# Substitutions in a minibinder against an AlpA family phage regulatory protein

Target, from Stenotrophomonas (possibly one domain of the protein): MGAAENIPEILLKLEQVEAQTGMKKSYIYREMEKGTFPPRHKVGGGTRWYQSDVQRWIHARRRAPMWTPENAVQVAANCDGSGS

Starting binder, 93 residues: PSLEEIRFNRINDVFDDKSKILKKRLEKLKDNGASADEIRKVFDKEFDKIADTILKLAKKQGVSVKEMRKQIKIGRKADEEELEEILEEVKNQ

The predicted pose of the binder on its target:
């Protein structure tokens, strides 16, 4: 009930995504087109990413040779997506 | 990774560096009061120069031109999203 309230969400600009991931714009956009990087969102006329998505992507790189939409979808389906 | 993949990635690093410089130029134009039309014209001209440079590097280094054109399309889309944010700021001045 209160766990989500204790983890603040931050919207990141591209420069911040680059700084946190160590990846450059062309890599990030190429991986988004493949579905192997979290999608971007238009917020107030600008392009932003949720920090939680970016951190999840970073964490996943330790254990997987490639983050794929199939892996992400399967994990979400197994968890029933109930944790909106 | 293969030698071609290493070279492809290095060429994309060059692309990203040039794209960053272009973005800074556009932001400076905005800050100096340039019109949206002026900013868009500079973007189109300078991006075409970047694309030409990148394709020449791909040819010189034996990297697939077809794959590099595909990456340039993706890169233009990314740069145009940043351009539109800049142009939105111009309209709000």

The site spanned the target's helical residues L14, E15, K25, S26, Y29, R30 and E33, strand residues K42, G46, T47 and R48, and loop residues K24, R40, G44 and G45. The binder met this largely basic surface with helices 1 and 3. All structures and binding effects here were computed, and none was measured. Each variant was compared with the working design, the best up to that point.

## G75->L

Binder G75, in helix 3, had no steady contact with the target. With leucine there, the model judged binding more likely, and this became the working design. L75 packed against target S26, although binder A78 lost contact with target K25. Leucine probably filled empty space while steadying the helix better than glycine.

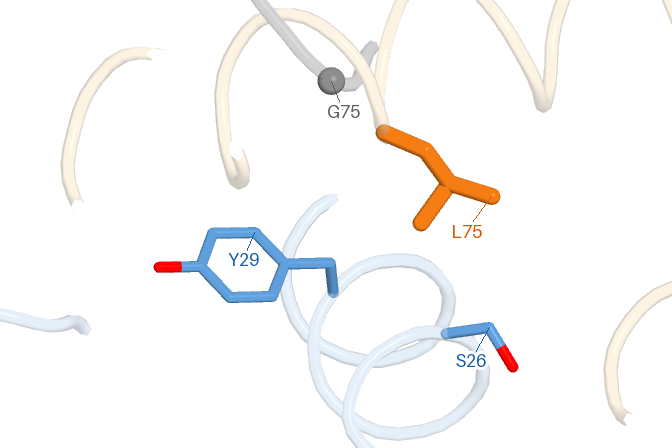
G75->L beside target S26 and Y29, with the old side chain gray, the new one orange and target residues blue. Here and below, any dashes link polar atoms that lie close in one sampled model; the text goes by what most predictions agree on, which may be fewer bonds.

## A78->G

Binder A78, in helix 3, rested on target Y29. Removing its methyl group left the predicted chance of binding about the same, and alanine stayed. G78 only grazed Y29, so this small contact seemed to contribute little.

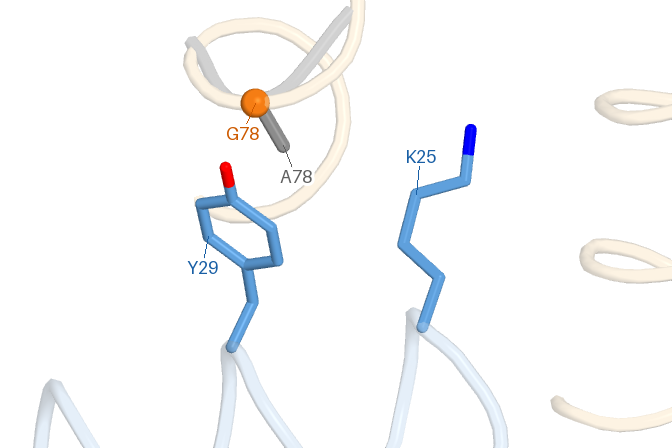
A78->G with target K25 and Y29.

## N9->E and E84->D

Binder N9, in helix 1, packed against target Y27 and shared a backbone hydrogen bond with it; E84, in helix 3, had no steady partner. The double variant was more likely to bind, by the model, and both substitutions were carried forward.

E9 formed a salt bridge with target R30, while D84 still had no steady contact. Binder A78 regained target K25, and binder E81 lost a hydrogen bond to target T47. The new charge pair was a plausible contributor, but neither substitution was tested alone.

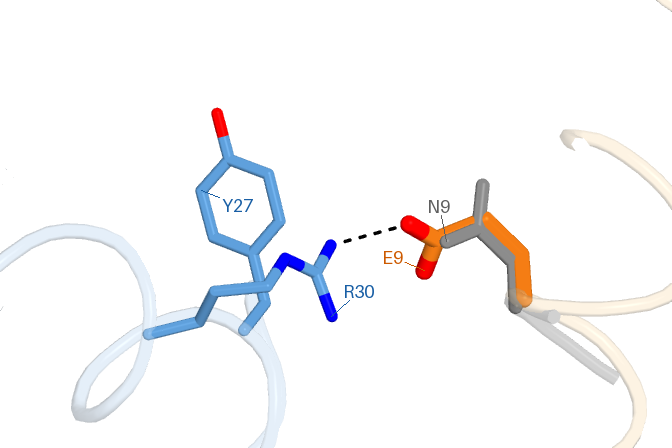
N9->E with target Y27 and R30.

## Q71->T

Binder Q71, in helix 3, lay against target R30. Threonine made no appreciable difference to predicted binding and was not kept. T71 also packed on R30, suggesting that the contact did not need glutamine's length.

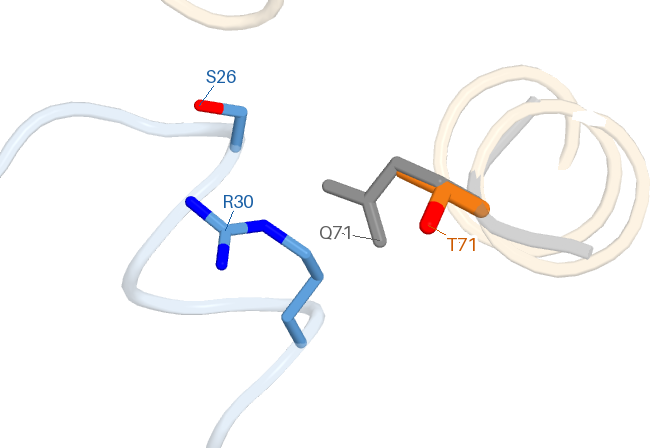
Q71->T with target S26 and R30.

## S19->G

Binder S19, in helix 1, hydrogen-bonded to target K25. The model rated the glycine variant less likely to bind, so serine remained. G19 made no steady contact; binder A78 also lost target K25, and binder E81 its hydrogen bond to target Y29. The hydroxyl may have positioned K25 for helix 3, though glycine could also have loosened helix 1.

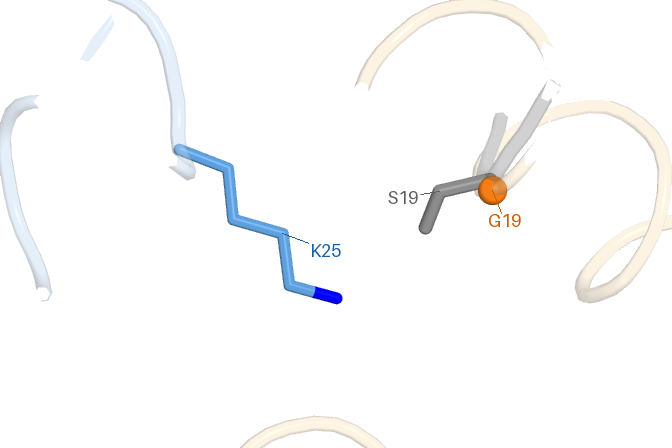
S19->G with target K25.

## E46->R

Binder E46, in helix 2, made no steady target contact. After the charge reversal, modelled binding was about as likely as before, and the working design stood. R46 found no partner either, presumably being too far from the site to matter.

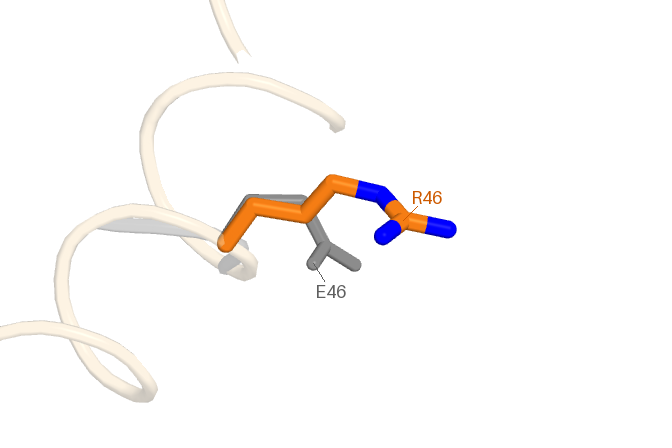
E46->R, with no target residue close enough to be drawn.

## E81->D

Binder E81, in helix 3, hydrogen-bonded to target Y29, and packed and formed a salt bridge with target R40. Shortening it to aspartate made binding more likely in the model, giving a new working design.

D81 kept those interactions, added packing against target Y29 and T47, and gained a salt bridge with target K42. With one less methylene, the carboxylate apparently sat where it could serve both basic residues.

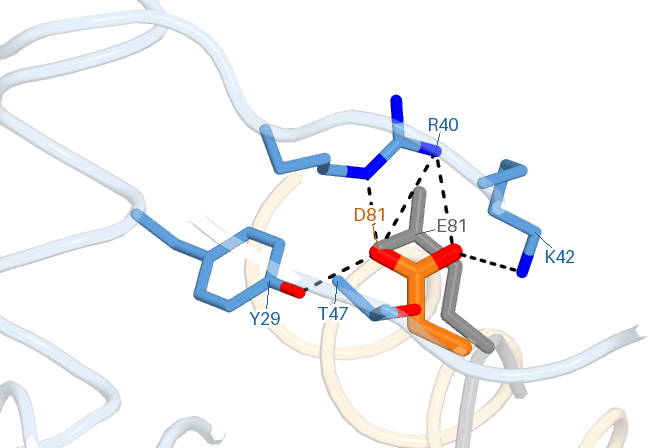
E81->D with target Y29, R40, K42 and T47.

## Q71->D

Binder Q71 still packed on target R30. The aspartate variant was about as likely to bind, by the model, and was set aside. D71 hardly reached R30. Elsewhere, binder N12 hydrogen-bonded to target R30 and binder E82 packed on target L14, but binder K77 came near the like-charged target R40. An acid near an arginine thus did not guarantee a salt bridge.

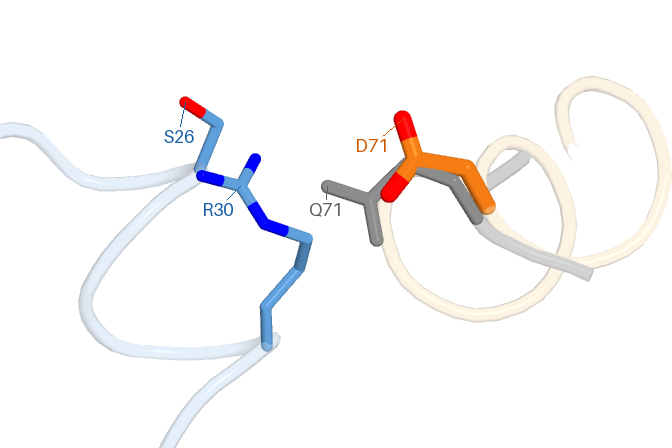
Q71->D with target S26 and R30.

## E88->K

Binder E88, in helix 3, only brushed target G44 and G45. Predicted binding was essentially unchanged with lysine, which was not adopted. K88 packed on G44 and hydrogen-bonded to its backbone. Binder E82 lost its salt bridge with target K25, however, and binder E85 its backbone hydrogen bond with target G45, so gains and losses may have cancelled.

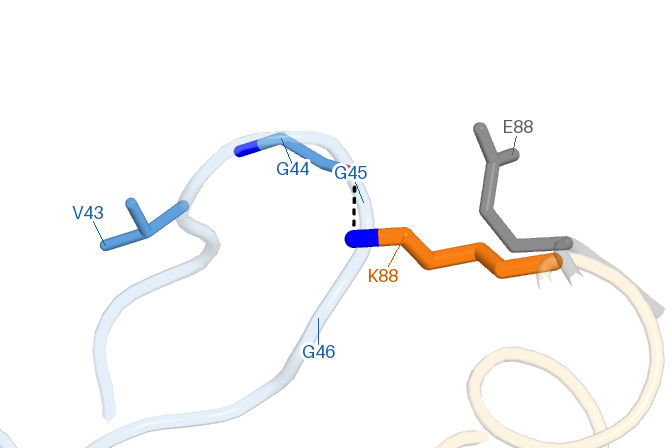
E88->K with target V43, G44, G45 and G46, the old binder laid onto the new pose.

## D16->Y and K77->R

Binder D16, in helix 1, packed on target K24 and S26 and hydrogen-bonded to both the side chain and backbone of S26. Binder K77, in helix 3, formed a salt bridge with target E33. Together the substitutions left the design less likely to bind, by the model, and both were dropped.

Y16 hydrogen-bonded to target E18 and packed on K24 and K25, abandoning S26. R77 lay against target Y29 without the salt bridge. Helix 3 gained some packing, while binder F8 and N12 lost theirs on target R30 and S26, respectively. Packing probably compensated poorly for the lost polar interactions, though either substitution could have been responsible.

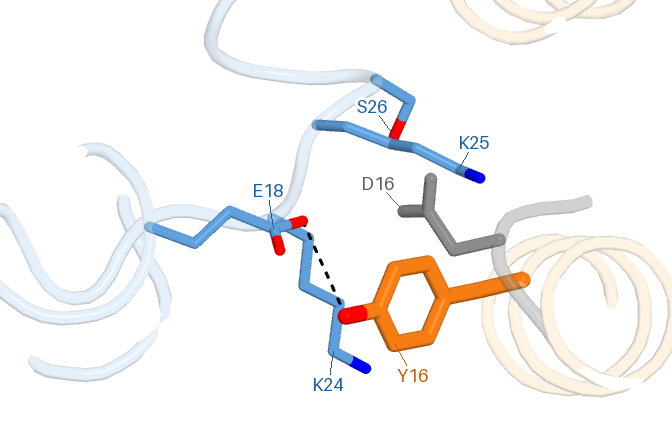
D16->Y with target E18, K24, K25 and S26.

## E9->G

Binder E9 held a salt bridge with target R30. The model found the glycine variant about equally likely to bind, and E9 was retained. G9 had no steady contact, so the bridge appeared dispensable here, weakening it as an explanation for the gain from N9->E and E84->D.

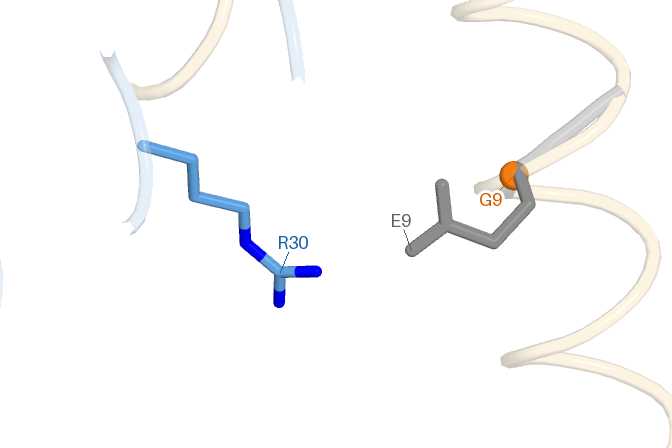
E9->G with target R30.

## E88->A

Binder E88 lay in only marginal contact with target G44 and G45. Trimming it to alanine had little effect on the predicted likelihood of binding, and glutamate stayed. A88 just grazed G45. Acidic, basic and small side chains all seemed acceptable at this edge.

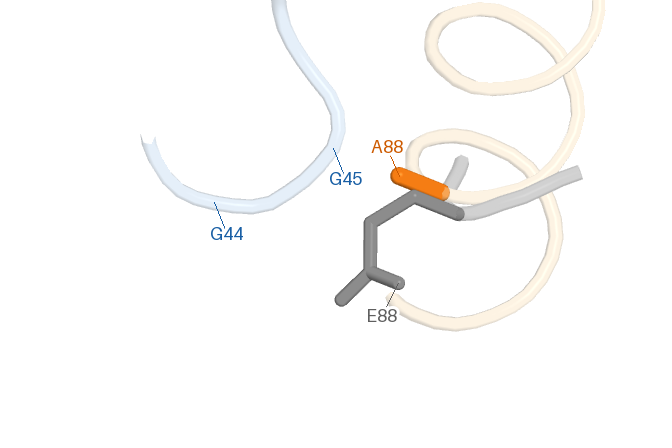
E88->A with target G44 and G45.

## F15->W and E82->D

Binder F15, in helix 1, lightly touched target K25 and S26. Binder E82, in helix 3, paired with K25 but sat near the like-charged target E15. This variant was neither more nor less likely to bind, by the model, and was not pursued. W15 packed on K25 and S26, while D82 kept the salt bridge without the close approach to E15. The contacts did not explain why these apparent gains brought no benefit.

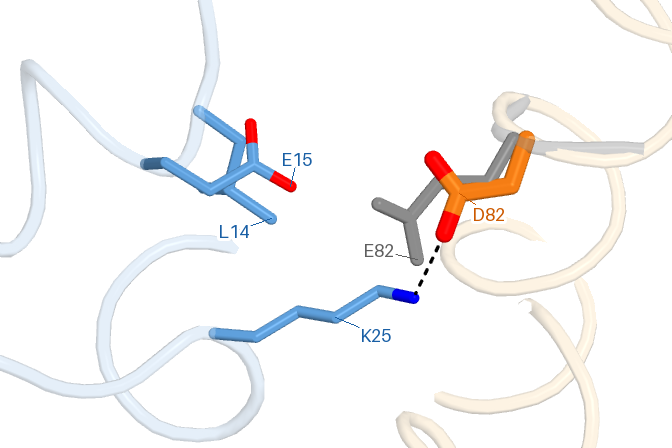
E82->D with target L14, E15 and K25.

## N12->L and D81->E

Binder N12, in helix 1, packed on target S26, and binder D81 engaged target Y29, R40, K42 and T47. By the model, the pair of substitutions made binding far less likely, and both were discarded.

L12 packed on S26 and target R30. E81 kept the R40 salt bridge and hydrogen-bonded to T47, but lost Y29 and K42. Binder A78, D84 and E85 also lost their respective contacts with target K25, K42 and G45. The longer acid probably disturbed helix 3, consistent with the earlier E81->D result, but leucine may have added to the loss.

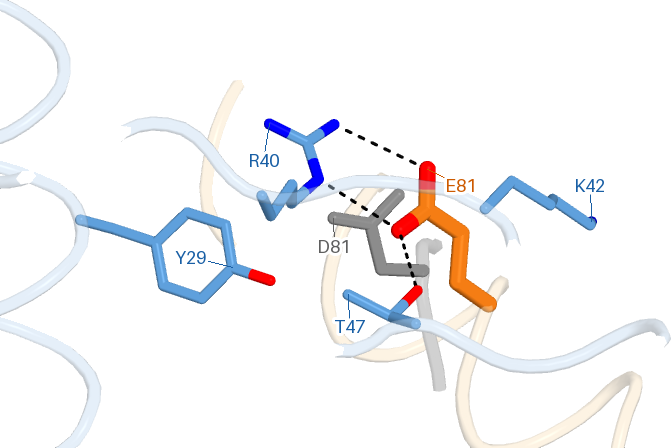
D81->E with target Y29, R40, K42 and T47.

## K23->Y and E85->R

Binder K23, in helix 1, formed a salt bridge with target E15. Binder E85, in helix 3, formed one with target R48, packed on G46 and shared a backbone hydrogen bond with G45. Binding became less likely in the model, so the working design was unchanged.

Y23 merely brushed target K25, R85 kept only the backbone bond, and binder E82 lost its salt bridge with K25. Broken charge pairs and an arginine placed near R48 were plausible causes, but their effects could not be separated.

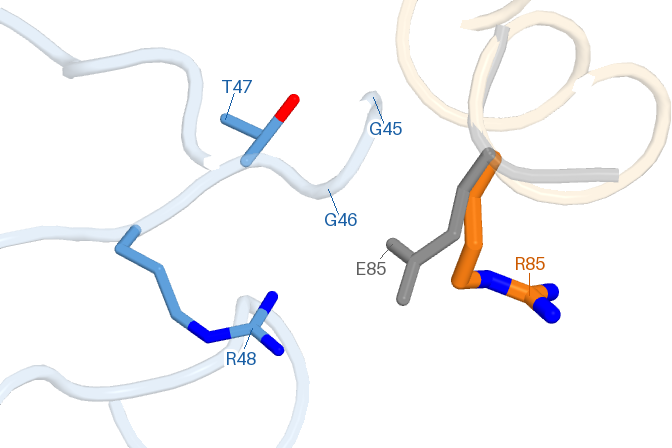
E85->R with target G45, G46, T47 and R48.

## D84->A

Binder D84 had by now acquired a salt bridge with target K42. With alanine, the computed prospect of binding held roughly level, and aspartate was kept. A84 scarcely touched target K42 and G45. The bridge may have been redundant because binder D81 also paired with K42.

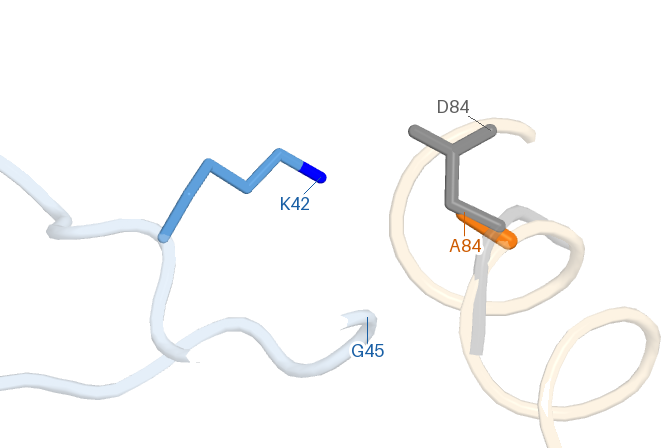
D84->A with target K42 and G45.

## K23->H and L75->M

Binder K23 paired with target E15, and binder L75 packed on target S26. The model saw about the same likelihood of binding, and neither substitution was taken up.

H23 had no steady contact, while M75 packed on target K25 and S26. Binder Q71 gained a hydrogen bond to the S26 backbone, and binder I74 gained packing on target R30. Either the K23 salt bridge mattered little, which would point toward E85->R in the earlier loss, or the new contacts offset its removal.

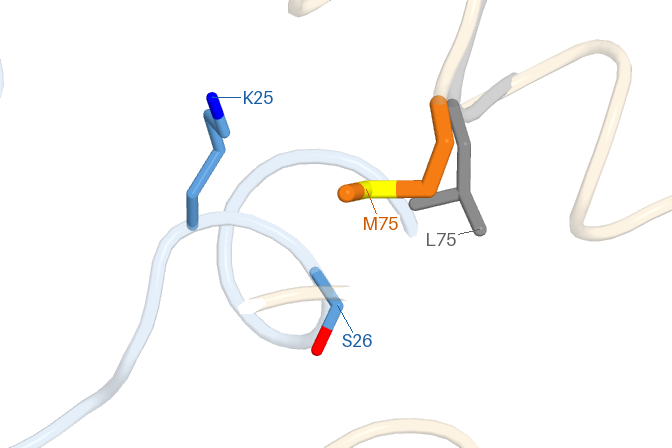
L75->M with target K25 and S26.

## The final design

The best design overall carried N9->E, G75->L, E81->D and E84->D. It was far more likely to bind than the starting design, by the model, and its interface was predicted with confidence.

Final sequence: PSLEEIRFERINDVFDDKSKILKKRLEKLKDNGASADEIRKVFDKEFDKIADTILKLAKKQGVSVKEMRKQIKILRKADEDELDEILEEVKNQ

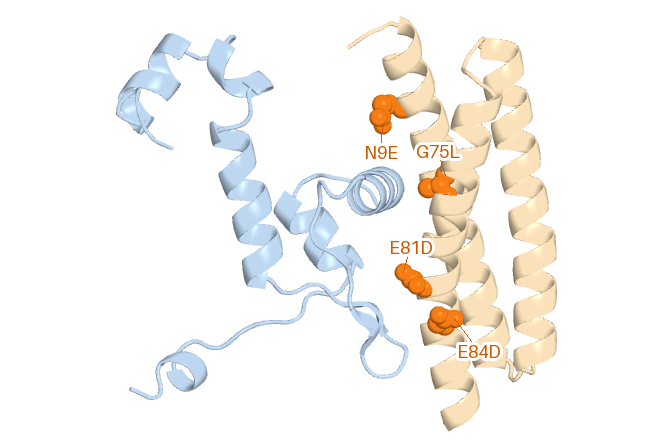
The final complex, with the target pale blue, the binder pale orange and side chains that differ from the start as orange spheres.

## What the predictions favored for this target

The clearest preferences were at three binder positions. Position 81 favored aspartate, a short acid that engaged target Y29, R40, K42 and T47 together. Position 75 favored a hydrophobic side chain against target S26: leucine, or possibly methionine. Position 19 favored serine, with its hydroxyl on target K25, over glycine.

Paired substitutions gave weaker support for keeping binder D16 on target S26, binder E85 on target R48, binder K77 on target E33, and a polar residue at binder position 12. Binder I74, on target Y29 and E33, and binder D79, on target K25, belonged to the interface but were never varied. Binder positions 9, 46, 71, 78, 84 and 88 tolerated the single substitutions tried.

The predictions argued against glycine at 19 or 75 and glutamate at 81, and more tentatively against a bulky aromatic at 16 or a positive charge at 85. Extra contacts alone often brought no predicted gain. Overall, the model favored acids of the right reach for the basic surface, with close packing and hydrogen bonds around target K25, S26 and Y29.